Reshaping a minibinder against a bacterial oxidative damage protection protein

The binder covered a patch of the bacterial oxidative damage protection protein where a helical face lay between two loops. Isoleucines, a phenylalanine, a leucine and a methionine supplied nonpolar surface, bordered by polar and acidic side chains. The 88-residue minibinder met this patch mainly with its third and fourth helices.

Target sequence: MATLKCSRCGQEREAVTNVAFYTGDVKDKLMANACQVCWDEWIKMQIMIINEYRLNLMDPKTDEFLNKQVLAFFNLDGGAKQASVDYVPPEGAE

Starting binder: SPSILEMLKKLKEIAKRKGFTDDALREMIKELGIEDEADEVMQELKDIVAIGKALSDETLEKLLIFKFKVPPKDVKEAIEAIKEIIKQ

A model of the two together, with the target as the first chain:
């Protein structure tokens, strides 16, 4: 079992071995920085986020939102990024 | 490599005897001959089961299709297997 210093908890722990929910650059960052313990905690939080915000999993904005949330959860978002993309319906859709 | 449905169906049968445990997952992996993928498969299936416990069948269906790339034709059987695994 490979270990890493987890970017969220700071502990040297077994690395997460699959994050199939995520792809591309986000997947690469998570695989390099997330421990299994914090990943299990993220899965619980992701479930709560999906339920609380009633996310539409077919909407590409949902992917963008969840990507931002998981990177923030693991302190992998650079800290200074201001690109908050809350879902906002188009105003004056006429 | 076996499909997610094939893995879930095998895991369902083993879990009836052993419960949904690491041992059941390792037995499924051995029976399917995928020991070289064991760590990845265990994490993936644990995530799918955790999600299945907490989300509606409709939401679980969308996750299986769009995030786990389960063919739509397999989704109903996959959900049924997940629900049976959860009971164990």
């Amino acid at each position: 079992m490979a270990t890493l210093k987890c970017s969220r908890c700071g502990q040297e722990r077994e690395a997460v071995t699959n994050v199939a929910f995520y792809t591309g650059d986000v997947k690469d960052k998570l695989m390099a920085n997330a421990c299994q313990v914090c990943w299990d905690e993220w899965i619980k939080m992701q479930i709560m986020i999906i339920n609380e915000y009633r996310l539409n999993l077919m909407d590409p904005k949902t992917d963008e939102f969840l990507n931002k949330q998981v990177l923030a959860f693991f302190n992998l978002d650079g800290g200074a990024k201001q690109a908050s993309v809350d879902y906002v319906p188009p105003e004056g859709a006429e | 490599s076996p499909s997610i449905l094939e893995m879930l169906k095998k895991l369902k049968e083993i879990a009836k005897r052993k419960g949904f445990t690491d041992d059941a997952l390792r037995e499924m992996i051995k029976e399917l001959g995928i020991e070289d993928e064991a760590d990845e498969v265990m994490q993936e299936l644990k995530d799918i089961v955790a999600i299945g416990k907490a989300l509606s069948d409709e939401t679980l269906e969308k996750l299986l299709i769009f995030k786990f790339k389960v063919p739509p034709k397999d989704v109903k059987e996959a959900i049924e297997a997940i629900k049976e695994i959860i009971k164990q």

Nothing was measured in a lab: the structures and the effect of each change were all computed. Each mutant was built on the current lead and compared with it, and only helpful mutants were carried forward. Residues belong to the binder unless labelled as the target's.

1. D39H with L55F was predicted to be very harmful. D39 had made a backbone hydrogen bond to target T17, while L55 only grazed target I47, I50 and N51. The mutant could not be placed reliably, leaving it unclear which new ring was responsible.

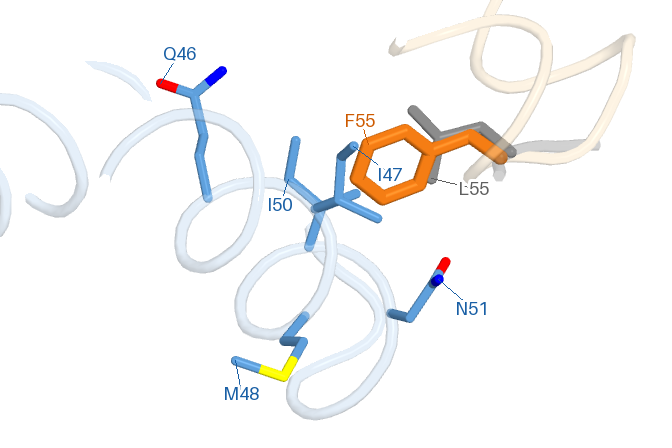
L55F overlaid on the lead's pose near target Q46, I47, M48, I50 and N51, with the old side chain gray, the new one orange and target residues blue. The close-ups each come from a single predicted structure, whose polar contacts are dashed; the discussion ignores those that don't recur across predictions.

2. Together, D39E, E40Q, E44K and F66T were predicted to be harmless but brought no gain. E39 kept the backbone bond to target T17, Q40 lost the one to target N18, K44 leaned on target N18 instead of A20, and T66 still met target M58. These positions apparently had some latitude, even for a charge reversal.

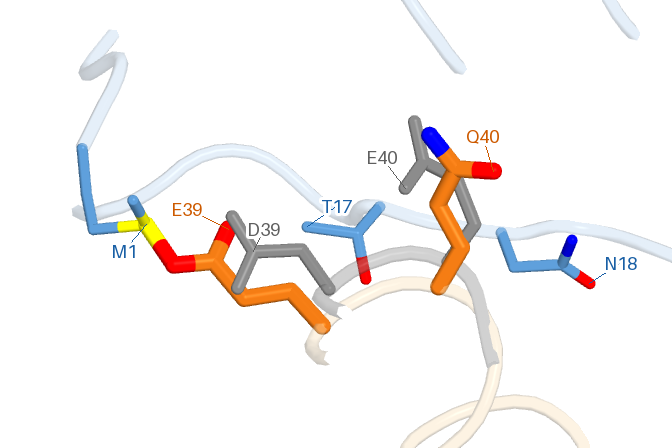
D39E and E40Q beside target M1, T17 and N18.

3. The prediction for D39Q, D47E, L63P and F68Y was strongly harmful. L63 had rested against target F21 and L57, and no dependable pose remained. Proline probably disrupted helix 4, since it cannot donate a backbone hydrogen bond, though the other substitutions may have contributed.

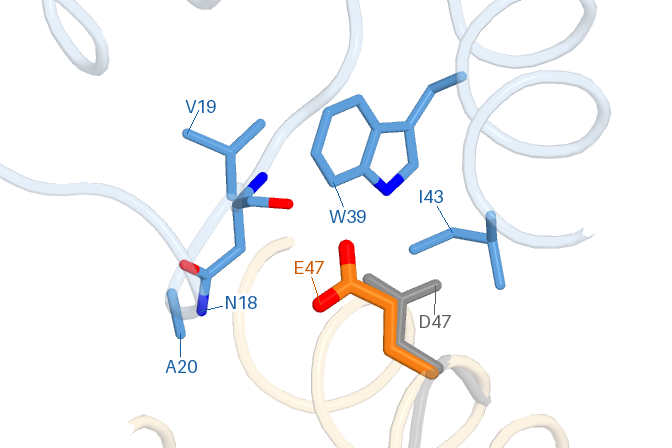
D47E overlaid on the lead's pose near target N18, V19, A20, W39 and I43.

4. Pairing E40K with D47L was predicted to be very harmful. E40 had hydrogen-bonded to target N18 and D47 to target W39, whereas the mutant's placement was uncertain. Leucine removed a negative charge near target D40, but its side chain cannot accept a hydrogen bond from tryptophan, which may have mattered more.

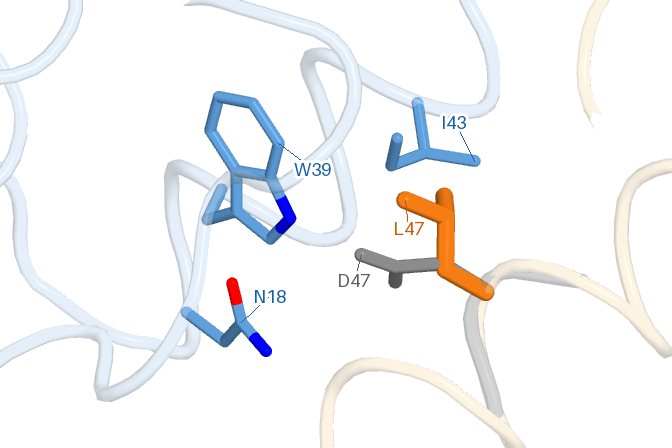
D47L overlaid on the lead's pose near target N18, W39 and I43.

5. E44R plus A54V came out as very harmful in the prediction. E44 had touched target A20, and A54 had sat against target I47. Branched valine is bulkier than alanine and less suited to helices, a possible explanation that could not be checked without a reliable pose.

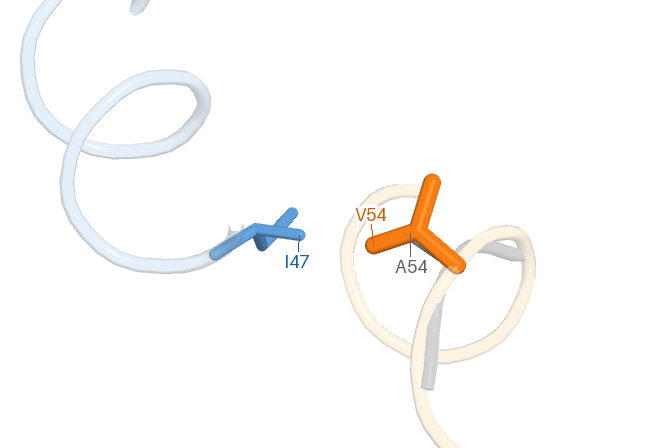
A54V overlaid on the lead's pose beside target I47.

6. E37R, A50R and F68M were predicted to be very helpful, and this mutant became the current lead. Where A50 had hardly reached the target, R50 formed a salt bridge with target D40 and lay against target I43. M68 covered target A20 and F21 as phenylalanine had, R37 made no lasting contact, and K67 gained a hydrogen bond to the backbone of target F21. The salt bridge was the likeliest contributor, though it was not tested alone.

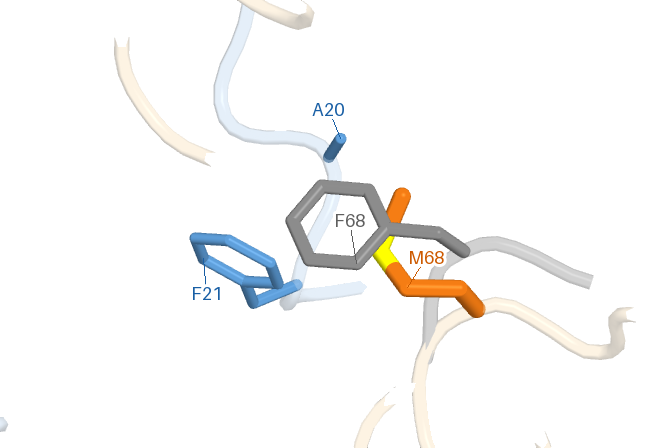
F68M beside target A20 and F21.

7. The combination of E40L, Q43N, D47H and K62M was predicted to be severely harmful. The old residues had engaged target V16, N18, W39 and M58, among others, and the mutant had no trustworthy pose. Disturbing the polar stretch of helix 3 was a plausible cause.

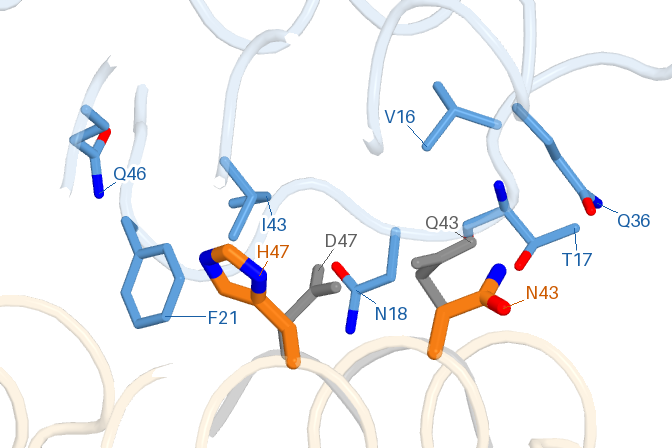
D47H and Q43N overlaid on the lead's pose near target V16, T17, N18, F21, Q36, I43 and Q46.

8. Q43S with L55N was computed to be very harmful. Q43 had lain against target V16 and N18, and L55 had brushed target I50 and N51. Serine may have been too short, or asparagine too polar, but the mutant's placement was too uncertain to tell.

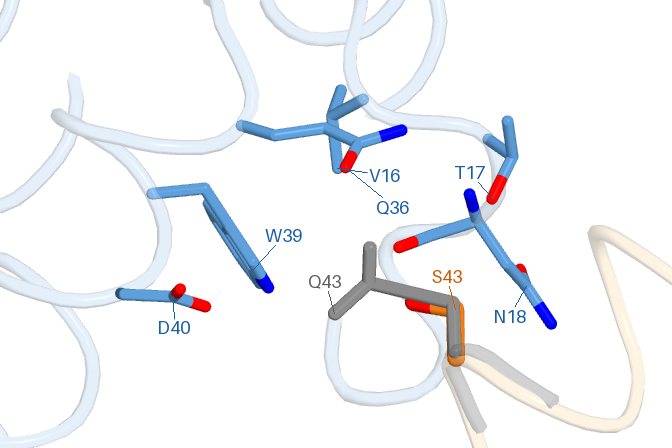
Q43S overlaid on the lead's pose near target V16, T17, N18, Q36, W39 and D40.

9. D39N and I51M were predicted to be helpful, and both passed into the current lead. N39 preserved the aspartate's contacts with target M1 and T17. M51 stayed on target F21 and I47 while trading target I43 for Q46, and K62 left target M58 to hydrogen-bond with target N56. Flexible methionine may have fitted better, although removing the charge at position 39 could also have helped.

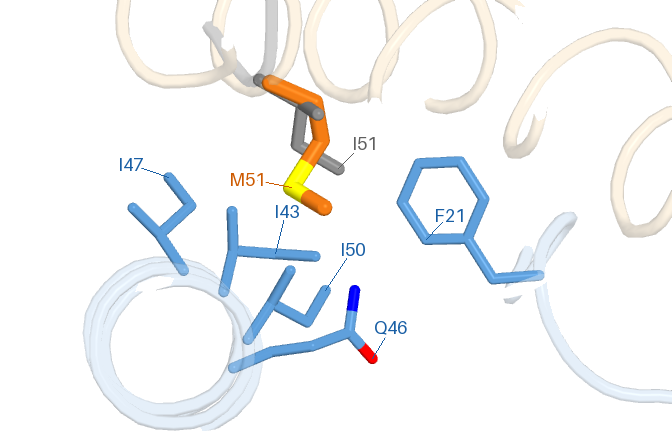
I51M among target F21, I43, Q46, I47 and I50.

10. For M51Q, I65K and M68F, the predicted effect was very harmful. The binder shifted, Q51 only skimmed target F21 and I47, and position 68 lost its hold on target A20 and F21. Position 65 had no stable contact either way. A polar amide probably suited this greasy patch less well than methionine.

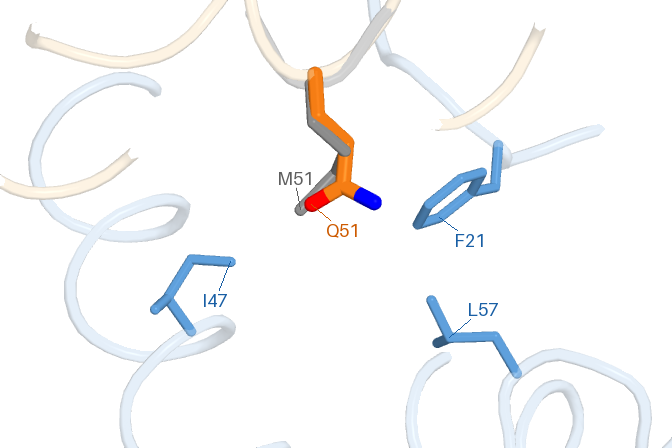
M51Q near target F21, I47 and L57, with the old binder overlaid on the new pose.

11. E44Q, A54V and F66A were predicted to be strongly harmful. V54 still touched target I47 but lost the backbone bond to target N51. Q44 remained marginal, and A66 still reached target M58. Valine at position 54 was again a suspect, as was the smaller surface offered by A66.

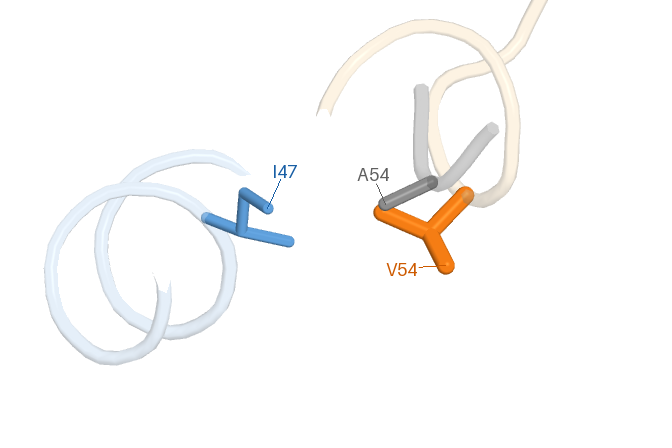
A54V beside target I47.

12. Combining I48F and R50L was very harmful by prediction. Position 48 scarcely met target F21 before or after. L50 kept contact with target I43 but could not form the salt bridge to target D40, suggesting that nonpolar contact alone was insufficient there.

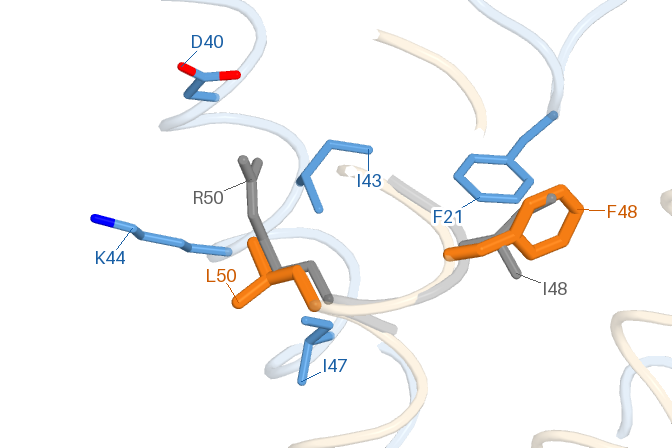
R50L and I48F near target F21, D40, I43, K44 and I47.

13. S1G with V75I was predicted to be harmful. Neither position touched the target consistently before or after, so the contacts did not explain the result.

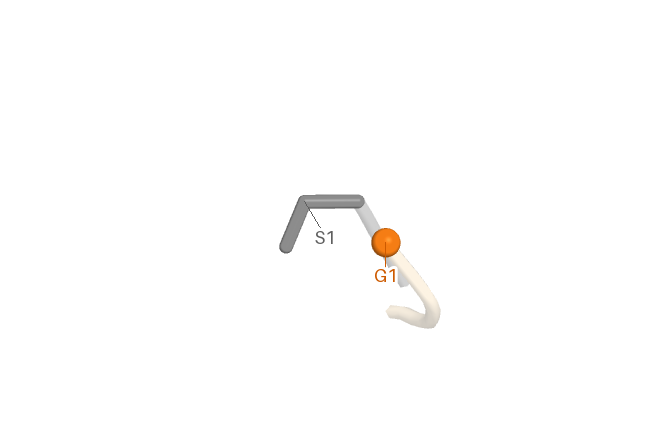
S1G, with no target residue near enough to draw.

14. The mutant carrying E40D, E44P, R50K and F66L was computed to be harmful. K50 kept the salt bridge to target D40 but lost arginine's contact with target I43. Binder D40 retained the backbone bond to target N18, P44 met target N18 and A20, and L66 touched target L57 and M58. Proline strain in helix 3, or L63 parting from target F21, may have outweighed the added contacts.

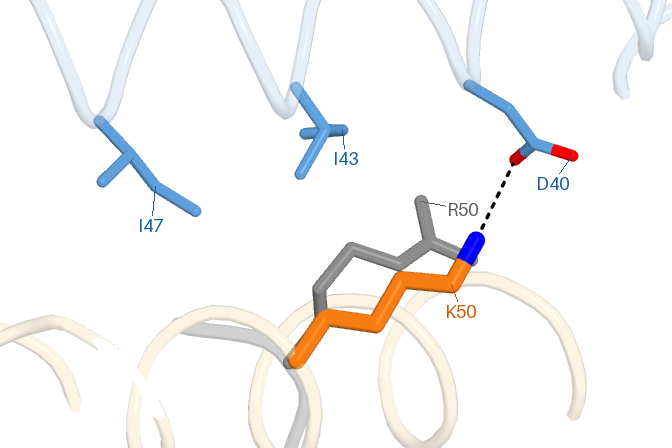
R50K beside target D40, I43 and I47.

15. E40Y, T59F, K67N and M68I were predicted to be very harmful. K67 had formed a salt bridge with target D63 and bonded to the backbone of target F21, while T59 had only brushed target I50 and L57. Asparagine lacks lysine's reach and charge, but with no reliable pose the cause stayed open.

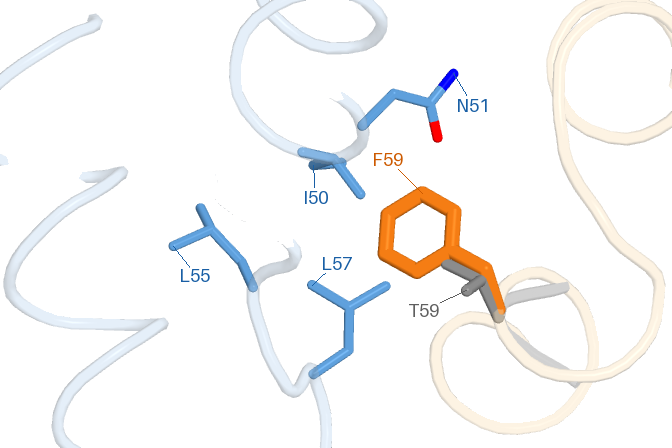
T59F overlaid on the lead's pose near target I50, N51, L55 and L57.

16. The prediction for E40D plus K67I was strongly harmful. Binder D40 preserved the contacts with target N18. I67 still rested on target F21 but lost both the hydrogen bond to its backbone and the salt bridge to target D63, making lysine's charged tip the likelier missing piece.

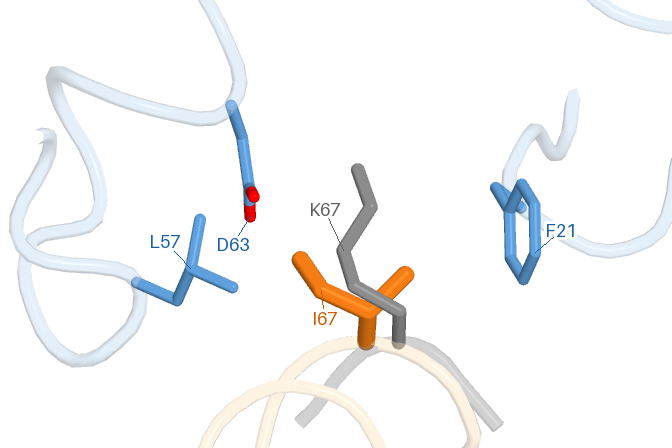
K67I beside target F21, L57 and D63.

17. A54R and K62A were predicted to be very harmful. R54 retained alanine's contacts with target I47 and N51, whereas A62 lost the hydrogen bond to target N56 and hardly reached target L57 and M58. Either the shortening at 62 or the added bulk and charge at 54 could have been responsible.

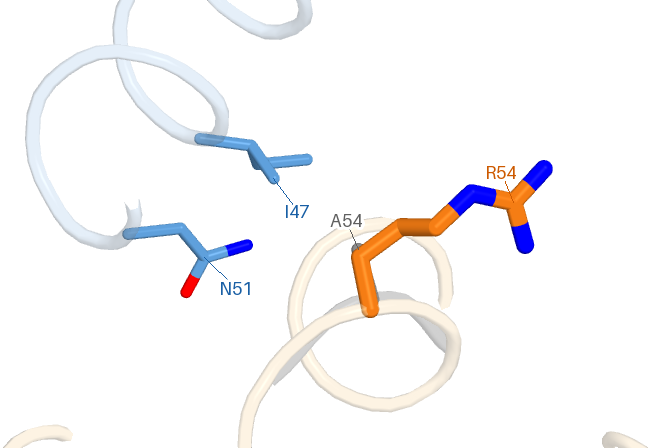
A54R beside target I47 and N51.

18. I29A, E44M, M68F and P71K were predicted to be helpful, and the mutant became the current lead. Positions 29 and 71 made no lasting contact, M44 only grazed target N18, and F68 covered target A20 and F21 as methionine had. Elsewhere, Q43 reached target W39, K62 regained target M58 and K67 bonded to the backbone of target L57, while D47 and M51 left target F21 and R50 left target I43. The benefit may have come from this resettling, with no single substitution clearly responsible.

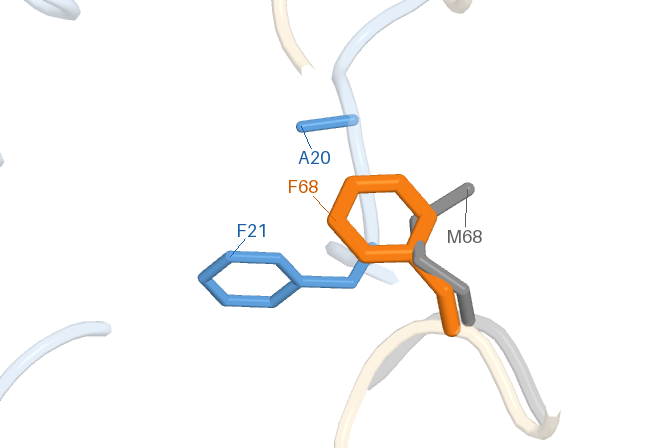
M68F beside target A20 and F21.

Mutant 18 was the best design overall, predicted to be far better than the start. It carried I29A, E37R, D39N, E44M, A50R, I51M and P71K, with position 68 back to phenylalanine.

Final binder: SPSILEMLKKLKEIAKRKGFTDDALREMAKELGIEDRANEVMQMLKDIVRMGKALSDETLEKLLIFKFKVKPKDVKEAIEAIKEIIKQ

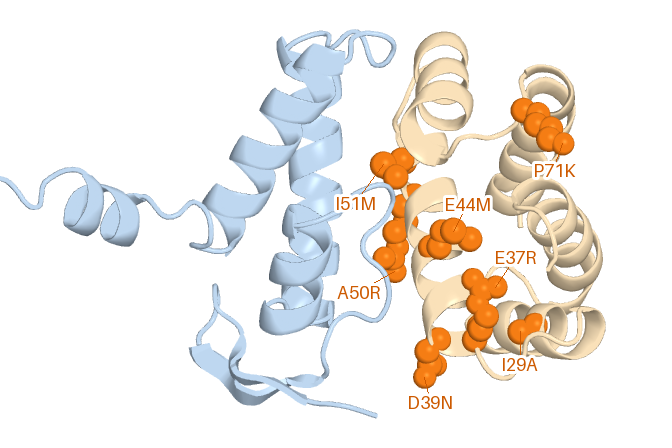
The whole final complex, with the target pale blue, the binder pale orange and side chains that differ from the start as orange spheres.

The predictions favored a nonpolar centre flanked by long, positively charged side chains. In the centre, M51 and a small A54 met target I47, L63 and F68 covered target F21, and K62 and F66 lay on target M58. On the flanks, R50 paired with target D40 and K67 with target D63. Along helix 3, the favored designs kept Q43 against the target's loop and D47 hydrogen-bonded to target W39. There was more freedom at position 39, whose hydrogen bond involved the backbone, at the peripheral position 44, and at 68, where methionine and phenylalanine each appeared in a helpful mutant.

The predictions disfavored mutants with uncharged residues at 50 or 67, a polar residue at 51, something larger than alanine at 54, replacements for Q43 or D47, or proline in either contacting helix. Every mutant combined substitutions, so each of these preferences remained an inference.